Interviewer: What surface of the target does the binder cover?

Designer: The target is an HTH domain-containing protein from Chloroflexota. The binder, an antibody Fv, covers a helix end, the following loop and strand, and part of the N-terminal helix. All structures and binding effects here are computed predictions, not measurements.

Interviewer: The target sequence is: MFGNKQRKQERLQEIAEVLQQHEAISQAALARQLQMNRATLHKDLADLEKAGILLAEDDAGRLSLFSWRRRR

The starting design is: VH: EVKLQESGGGLVQPGGSMKLSCVASGFDFGDYVMSWVRQSPEKGLEWVAEIFVQFLNYATHYAESVKGKFIISRDDSKSRLYLQMNSLRAEDTGIYYCVLLTADKGWKFYWGQGTSVTVSS VL: DIQLTQSPAFMAASPGEKVTITCSVSSSVRTKFFHWYQQKSETSPKPWIYGASNLASGVPVRFSGSGSGTSYSLTISSMEAEDAATYYCQQIYDGLWTFGGGTKLEIK

The two are predicted to dock like this:
Amino acid sequence: MFGNKQRKQERLQEIAEVLQQHEAISQAALARQLQMNRATLHKDLADLEKAGILLAEDDAGRLSLFSWRRRR
Amino acid sequence: EVKLQESGGGLVQPGGSMKLSCVASGFDFGDYVMSWVRQSPEKGLEWVAEIFVQFLNYATHYAESVKGKFIISRDDSKSRLYLQMNSLRAEDTGIYYCVLLTADKGWKFYWGQGTSVTVSS
Amino acid sequence: DIQLTQSPAFMAASPGEKVTITCSVSSSVRTKFFHWYQQKSETSPKPWIYGASNLASGVPVRFSGSGSGTSYSLTISSMEAEDAATYYCQQIYDGLWTFGGGTKLEIK
């Protein structure tokens, strides 16, 4: 059985996948889609940036991953 | 203490190949995005490439000027970052830096000392 | 594509003078993604100011940064000999790192 690091990484991967599906998404909408509470999402977003996975924000505060023009 | 140390630079002829290496210590290397940046007198500082972590499938991004001829890679078990450089031209001459960017208690950029690459006949 | 234009390219200042270096960005960017570096001869660039206005660890308080959108500046309130260096602005836009051409600052 794997520890808390494995579960956090799976959560971070899910967050990144949802961010890649949207040109921009609010933190509230992101939390709803992932069925996460806001406090946990806030900490996980900070952990992404700690790892160097930077989040862009638009003027409305909506988030995106560094997927310029949503490339696949 | 975060430490990054590049190696593998030197003199190479146009059209040649070279592989740079960066040894990392003082942090959990596999948990961080790693980047290469180069510097030349003519073009200044230029971002070259980045490689993501395992849970993002080691996704890579390249500057347009090196796309198709440079390959960034990593070996997390050895805490090493690599840059395979192919089809080298004089414009690729410069000092190559291994760089860690993290947004932990503010934005922190950790740079190695650099390794010099000269592409000249 | 994003262009960063630093001005002046070269500057000399006497001890005690106020120094201002500017960086113009071709497209507006959030201050969170705008940074300054100091580089001295034969060393790697050192992070100096991050997020436009936050001093990196160990940076003397005579340094400050300001600006937003397309216009940013680095100011030294009172020039000291140790401040002679080349200063680079940088921004990160959509994951791409772009640097200014540098301002070489010398002591008179």

Numbering runs sequentially along each chain. Binder residues are marked heavy or light; all others are the target's. The parent is the best design so far.

Heavy L101 packs against L54. What's the verdict on heavy L101Y?

Designer: Unfavorable: weaker predicted binding. Tyrosine still meets L54, but heavy A103 loses its backbone hydrogen bond to E49, and heavy Y32 leaves K50. The larger ring probably displaces its neighbors.

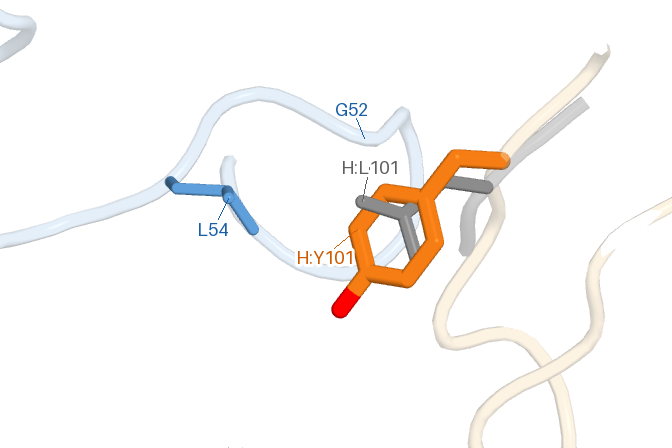
Heavy L101Y beside target G52 and L54, with the old side chain gray, the new one orange and target residues blue. The close-ups each come from a single predicted structure, whose polar contacts are dashed; the discussion ignores those that don't recur across predictions.

Interviewer: Heavy D31 forms a salt bridge with K5. Which way does heavy D31T move binding?

Designer: Downward, in the prediction. Threonine only grazes Q9 and A51, and losing the charge pair is the likely cost.

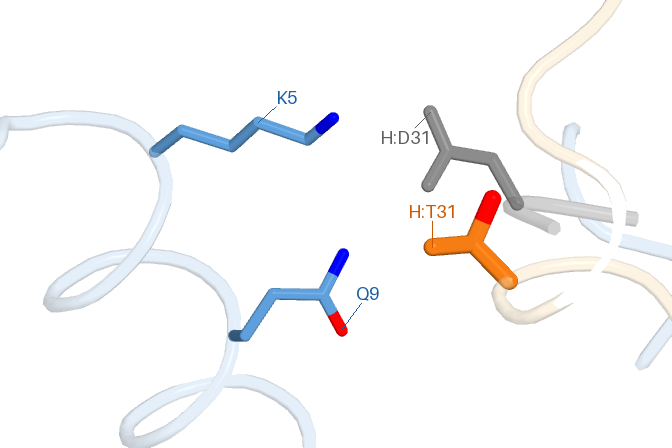
Heavy D31T with target K5 and Q9.

Interviewer: Heavy L56 rests on I53. Might heavy L56M bind more poorly?

Designer: No, it is predicted to bind better, and becomes the parent. Methionine keeps I53 and adds A16 and W68. Its longer, flexible side chain seems to reach more of this hydrophobic patch.

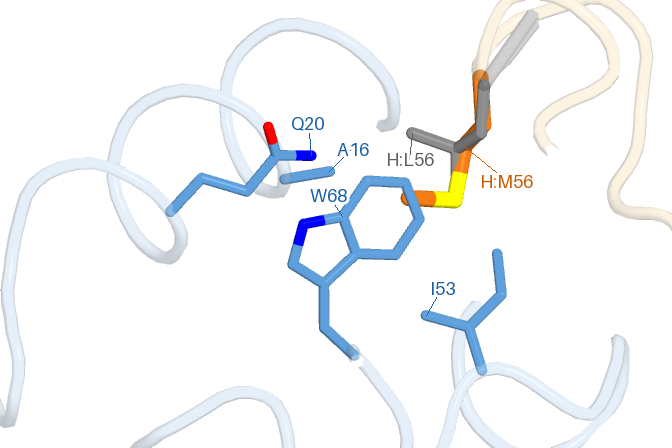
Heavy L56M with target A16, Q20, I53 and W68.

Interviewer: Heavy F52 lies against I53 and W68. True or false: heavy F52Y costs binding.

Designer: False; predicted binding is retained, and the parent stays. The hydroxyl adds a hydrogen bond to S67. Light D94 gains a salt bridge with R70 while light R30 loses one with D59, so the changes may offset each other.

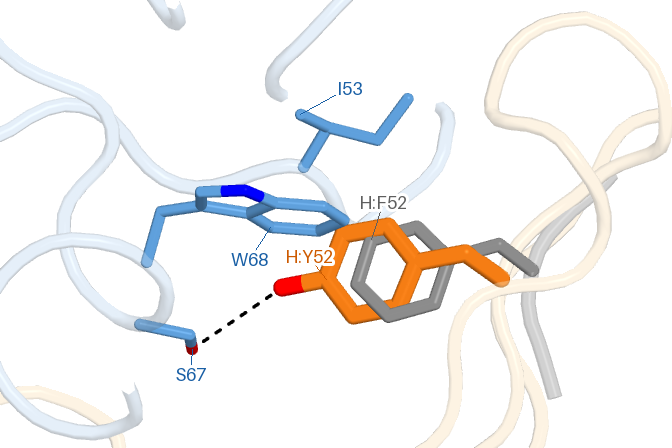
Heavy F52Y with target I53, S67 and W68.

Interviewer: Heavy F55 nestles among Q9, L12, Q13, L48 and I53. What's the verdict on heavy F55R?

Designer: Strongly unfavorable: predicted binding is far weaker. The complex cannot be placed reliably, so the new contacts are unknown. A charge probably suits this largely hydrophobic pocket poorly.

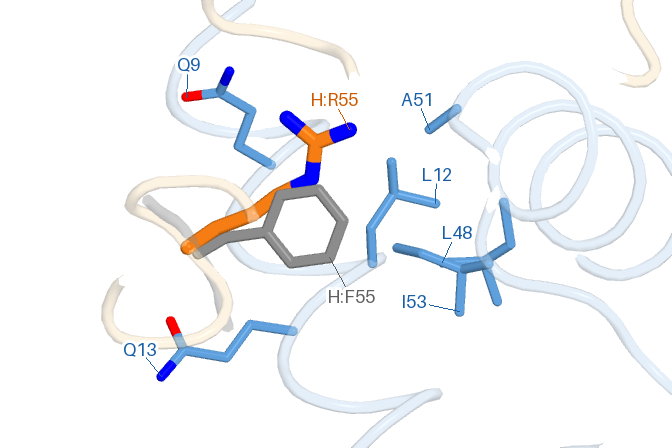
Heavy F55R laid onto the parent's pose, near target L12, Q13, L48 and I53.

Interviewer: Heavy A103 packs on E49 and shares a backbone hydrogen bond with it. Which direction does heavy A103V take?

Designer: Upward: predicted binding improves, making this the parent. Valine keeps both contacts and adds a backbone bond to K50. Its branched side chain may steady the loop against the helix end.

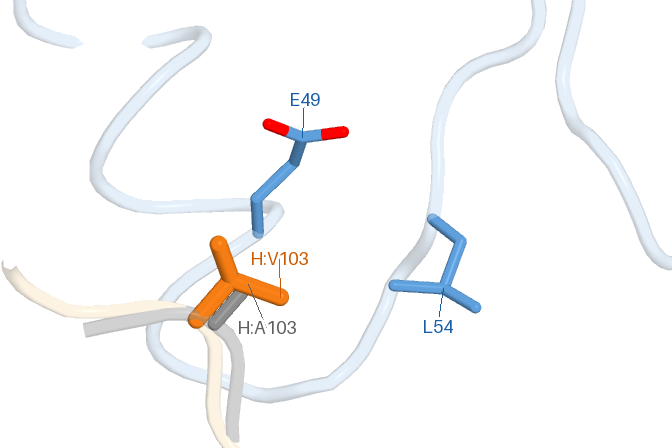
Heavy A103V with target E49 and L54.

Interviewer: Heavy T102 hydrogen-bonds to the K50 backbone. Might heavy T102D bind more poorly?

Designer: Yes, much poorer binding is expected. Aspartate finds no stable contact, and the pose shifts: heavy V33 switches its backbone bond from A51 to K50, and heavy F52 leaves I53. Aspartate cannot donate threonine's hydrogen bond, and the carbonyls ending the helix probably repel it.

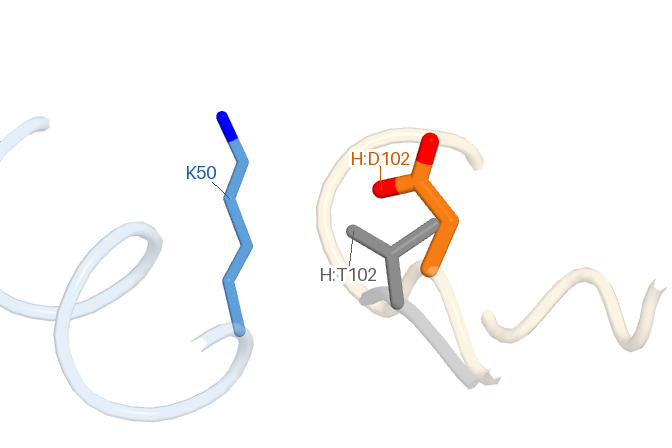
Heavy T102D near target K50, with the old binder laid onto the new pose.

Interviewer: Light Y93 just brushes F66. True or false: light Y93F costs binding.

Designer: False; modelled binding is about the same, and the parent stays. Phenylalanine brushes F66 too, and light D94 gains a salt bridge with R69. The hydroxyl appears dispensable.

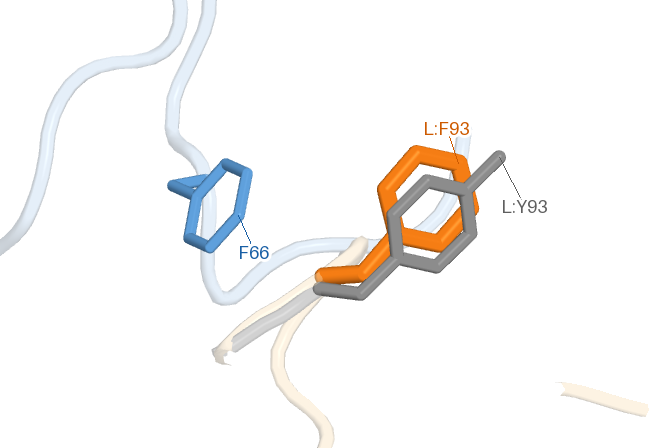
Light Y93F with target F66.

Interviewer: Heavy Y32 packs against K50 and A51. What's the verdict on heavy Y32H?

Designer: Indifferent: no real predicted change, so it isn't kept. Histidine trades that packing for a hydrogen bond to the K50 backbone, apparently an even exchange.

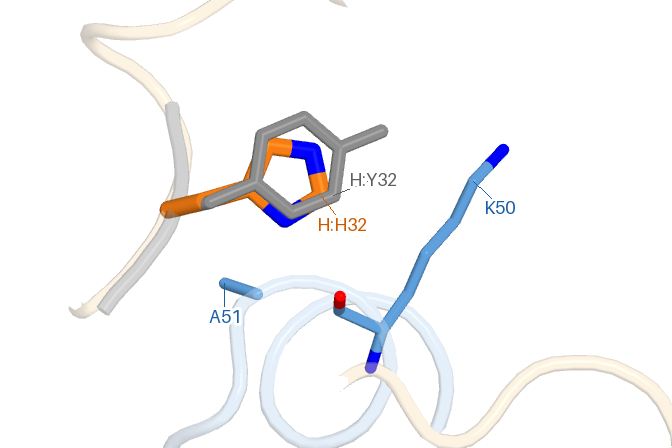
Heavy Y32H with target K50 and A51.

Interviewer: Light F33 sits against F66. Which way does light F33Y move binding?

Designer: Neither way, by prediction, and the parent stands. Tyrosine keeps F66 and bonds to the L55 backbone, while light D94 pairs with R69. The contacts don't explain why these additions bring no gain.

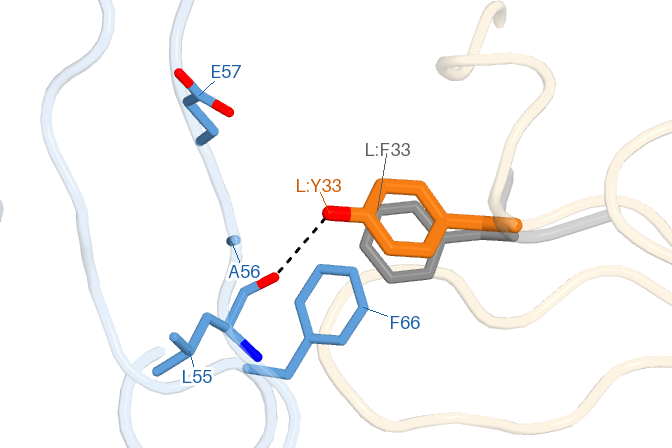
Light F33Y with target L55, A56, E57 and F66.

Interviewer: Light D94 leans on R70. Might light D94Y bind more poorly?

Designer: No, predicted binding is similar, and the parent is unchanged. Tyrosine packs on F66 and R71, and backbone bonds form from it to W68 and from light G95 to F66. Heavy A59 loses W68 and light R30 loses E57, perhaps cancelling the benefit.

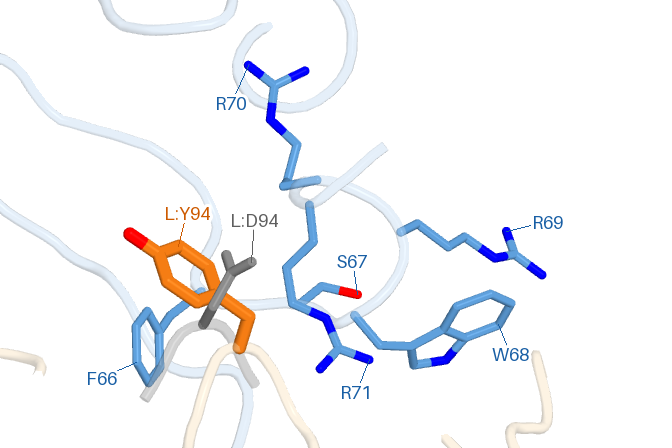
Light D94Y with target F66, W68, R70 and R71.

Interviewer: Back to light Y93 and its glancing contact with F66. True or false: light Y93K costs binding.

Designer: False; binding is predicted to hold, and tyrosine stays. Lysine hardly meets F66 either. With phenylalanine also neutral, this position seems peripheral.

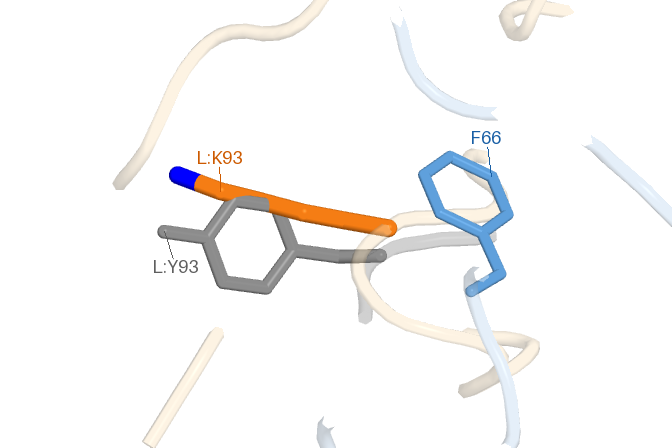
Light Y93K with target F66.

Interviewer: Heavy V33 packs on G52 and makes a backbone bond with A51. What's the verdict on heavy V33F?

Designer: Strongly unfavorable: much weaker predicted binding. The ring contacts A51 and G52, but the backbone bond moves to K50. Heavy F52 loses I53, heavy Y32 loses A51, and heavy D28 loses its salt bridge with K5. Despite some new packing nearby, the bulk seems to push the binder out of register.

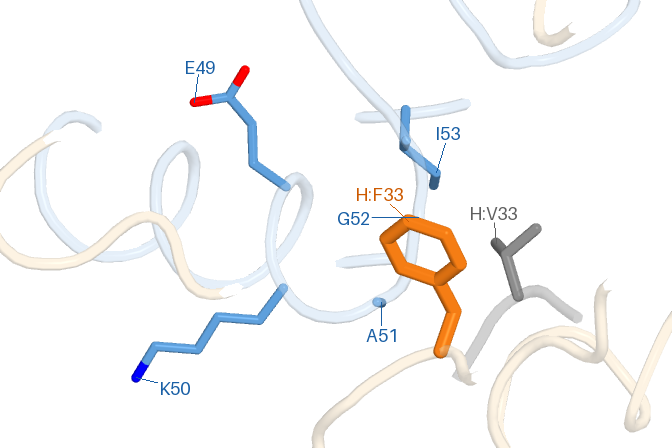
Heavy V33F with target K50, A51, G52 and I53.

Interviewer: Heavy E50 makes only faint contact with S67. Which direction does heavy E50L take?

Designer: Downward: modelled binding deteriorates. Leucine holds no lasting contact with the target. Glutamate may suit the serine hydroxyl or support nearby loops, but so faint a contact leaves the cause uncertain.

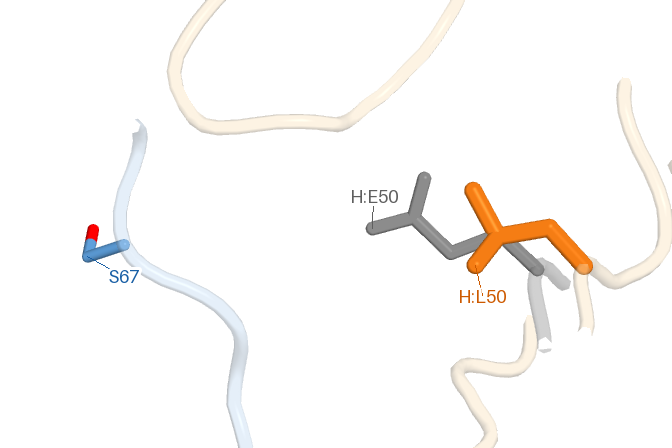
Heavy E50L with target S67.

Interviewer: Light I92 packs against L54 and F66. Might light I92M bind more poorly?

Designer: No, predicted binding improves, and this becomes the parent. Methionine has the same partners, while light R30 stops packing on E57. Its flexibility may allow a closer fit, though the contacts alone don't explain the gain.

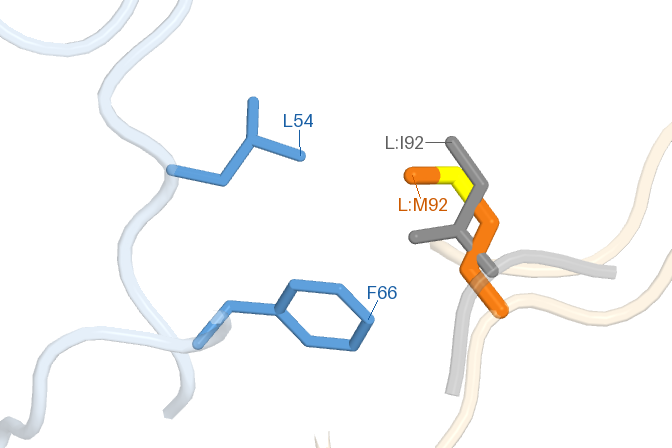
Light I92M with target L54 and F66.

Interviewer: Light L96 rests against R70. True or false: light L96I costs binding.

Designer: False; computed binding is about level, so leucine stays. Isoleucine gives up R70 and only skims F66, suggesting that the R70 contact contributes little.

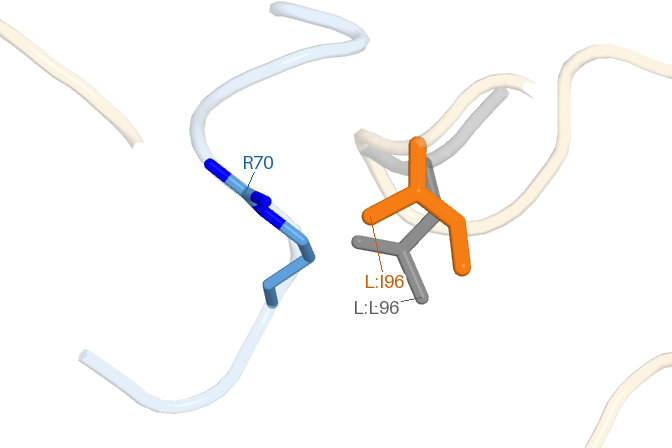
Light L96I with target R70.

Interviewer: Which design comes out best?

Designer: The one carrying heavy L56M + heavy A103V + light I92M. It is predicted to bind far better than the start, with a confidently modelled interface.

Its sequence is: VH: EVKLQESGGGLVQPGGSMKLSCVASGFDFGDYVMSWVRQSPEKGLEWVAEIFVQFMNYATHYAESVKGKFIISRDDSKSRLYLQMNSLRAEDTGIYYCVLLTVDKGWKFYWGQGTSVTVSS VL: DIQLTQSPAFMAASPGEKVTITCSVSSSVRTKFFHWYQQKSETSPKPWIYGASNLASGVPVRFSGSGSGTSYSLTISSMEAEDAATYYCQQMYDGLWTFGGGTKLEIK

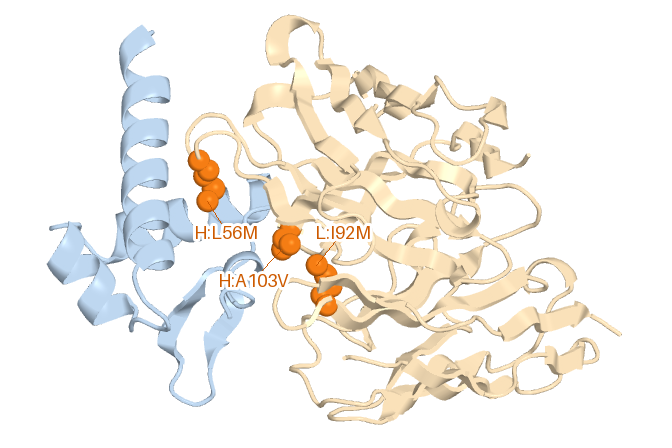
The final complex, with the target pale blue, the binder pale orange and side chains that differ from the start as orange spheres.

Interviewer: What does this target want from a binder?

Designer: The predictions favor hydrophobic side chains over two patches. Around I53, that means phenylalanine at heavy 55, an aromatic at heavy 52, and methionine at heavy 56 reaching A16 and W68. Around L54 and F66, it means leucine at heavy 101 and methionine at light 92.

At the helix end, E49 to A51, they favor backbone hydrogen bonds from compact residues: valine at heavy 33 and 103, and threonine, with its hydroxyl, at heavy 102. They also favor keeping heavy D31 paired with K5 and heavy E50 beside S67.

They disfavor large rings at heavy 33 or 101, arginine at heavy 55, and aspartate at heavy 102. Light 93, 94 and 96 tolerate the mutations tried, and extra side-chain hydrogen bonds from heavy 32, heavy 52 or light 33 bring no clear predicted gain.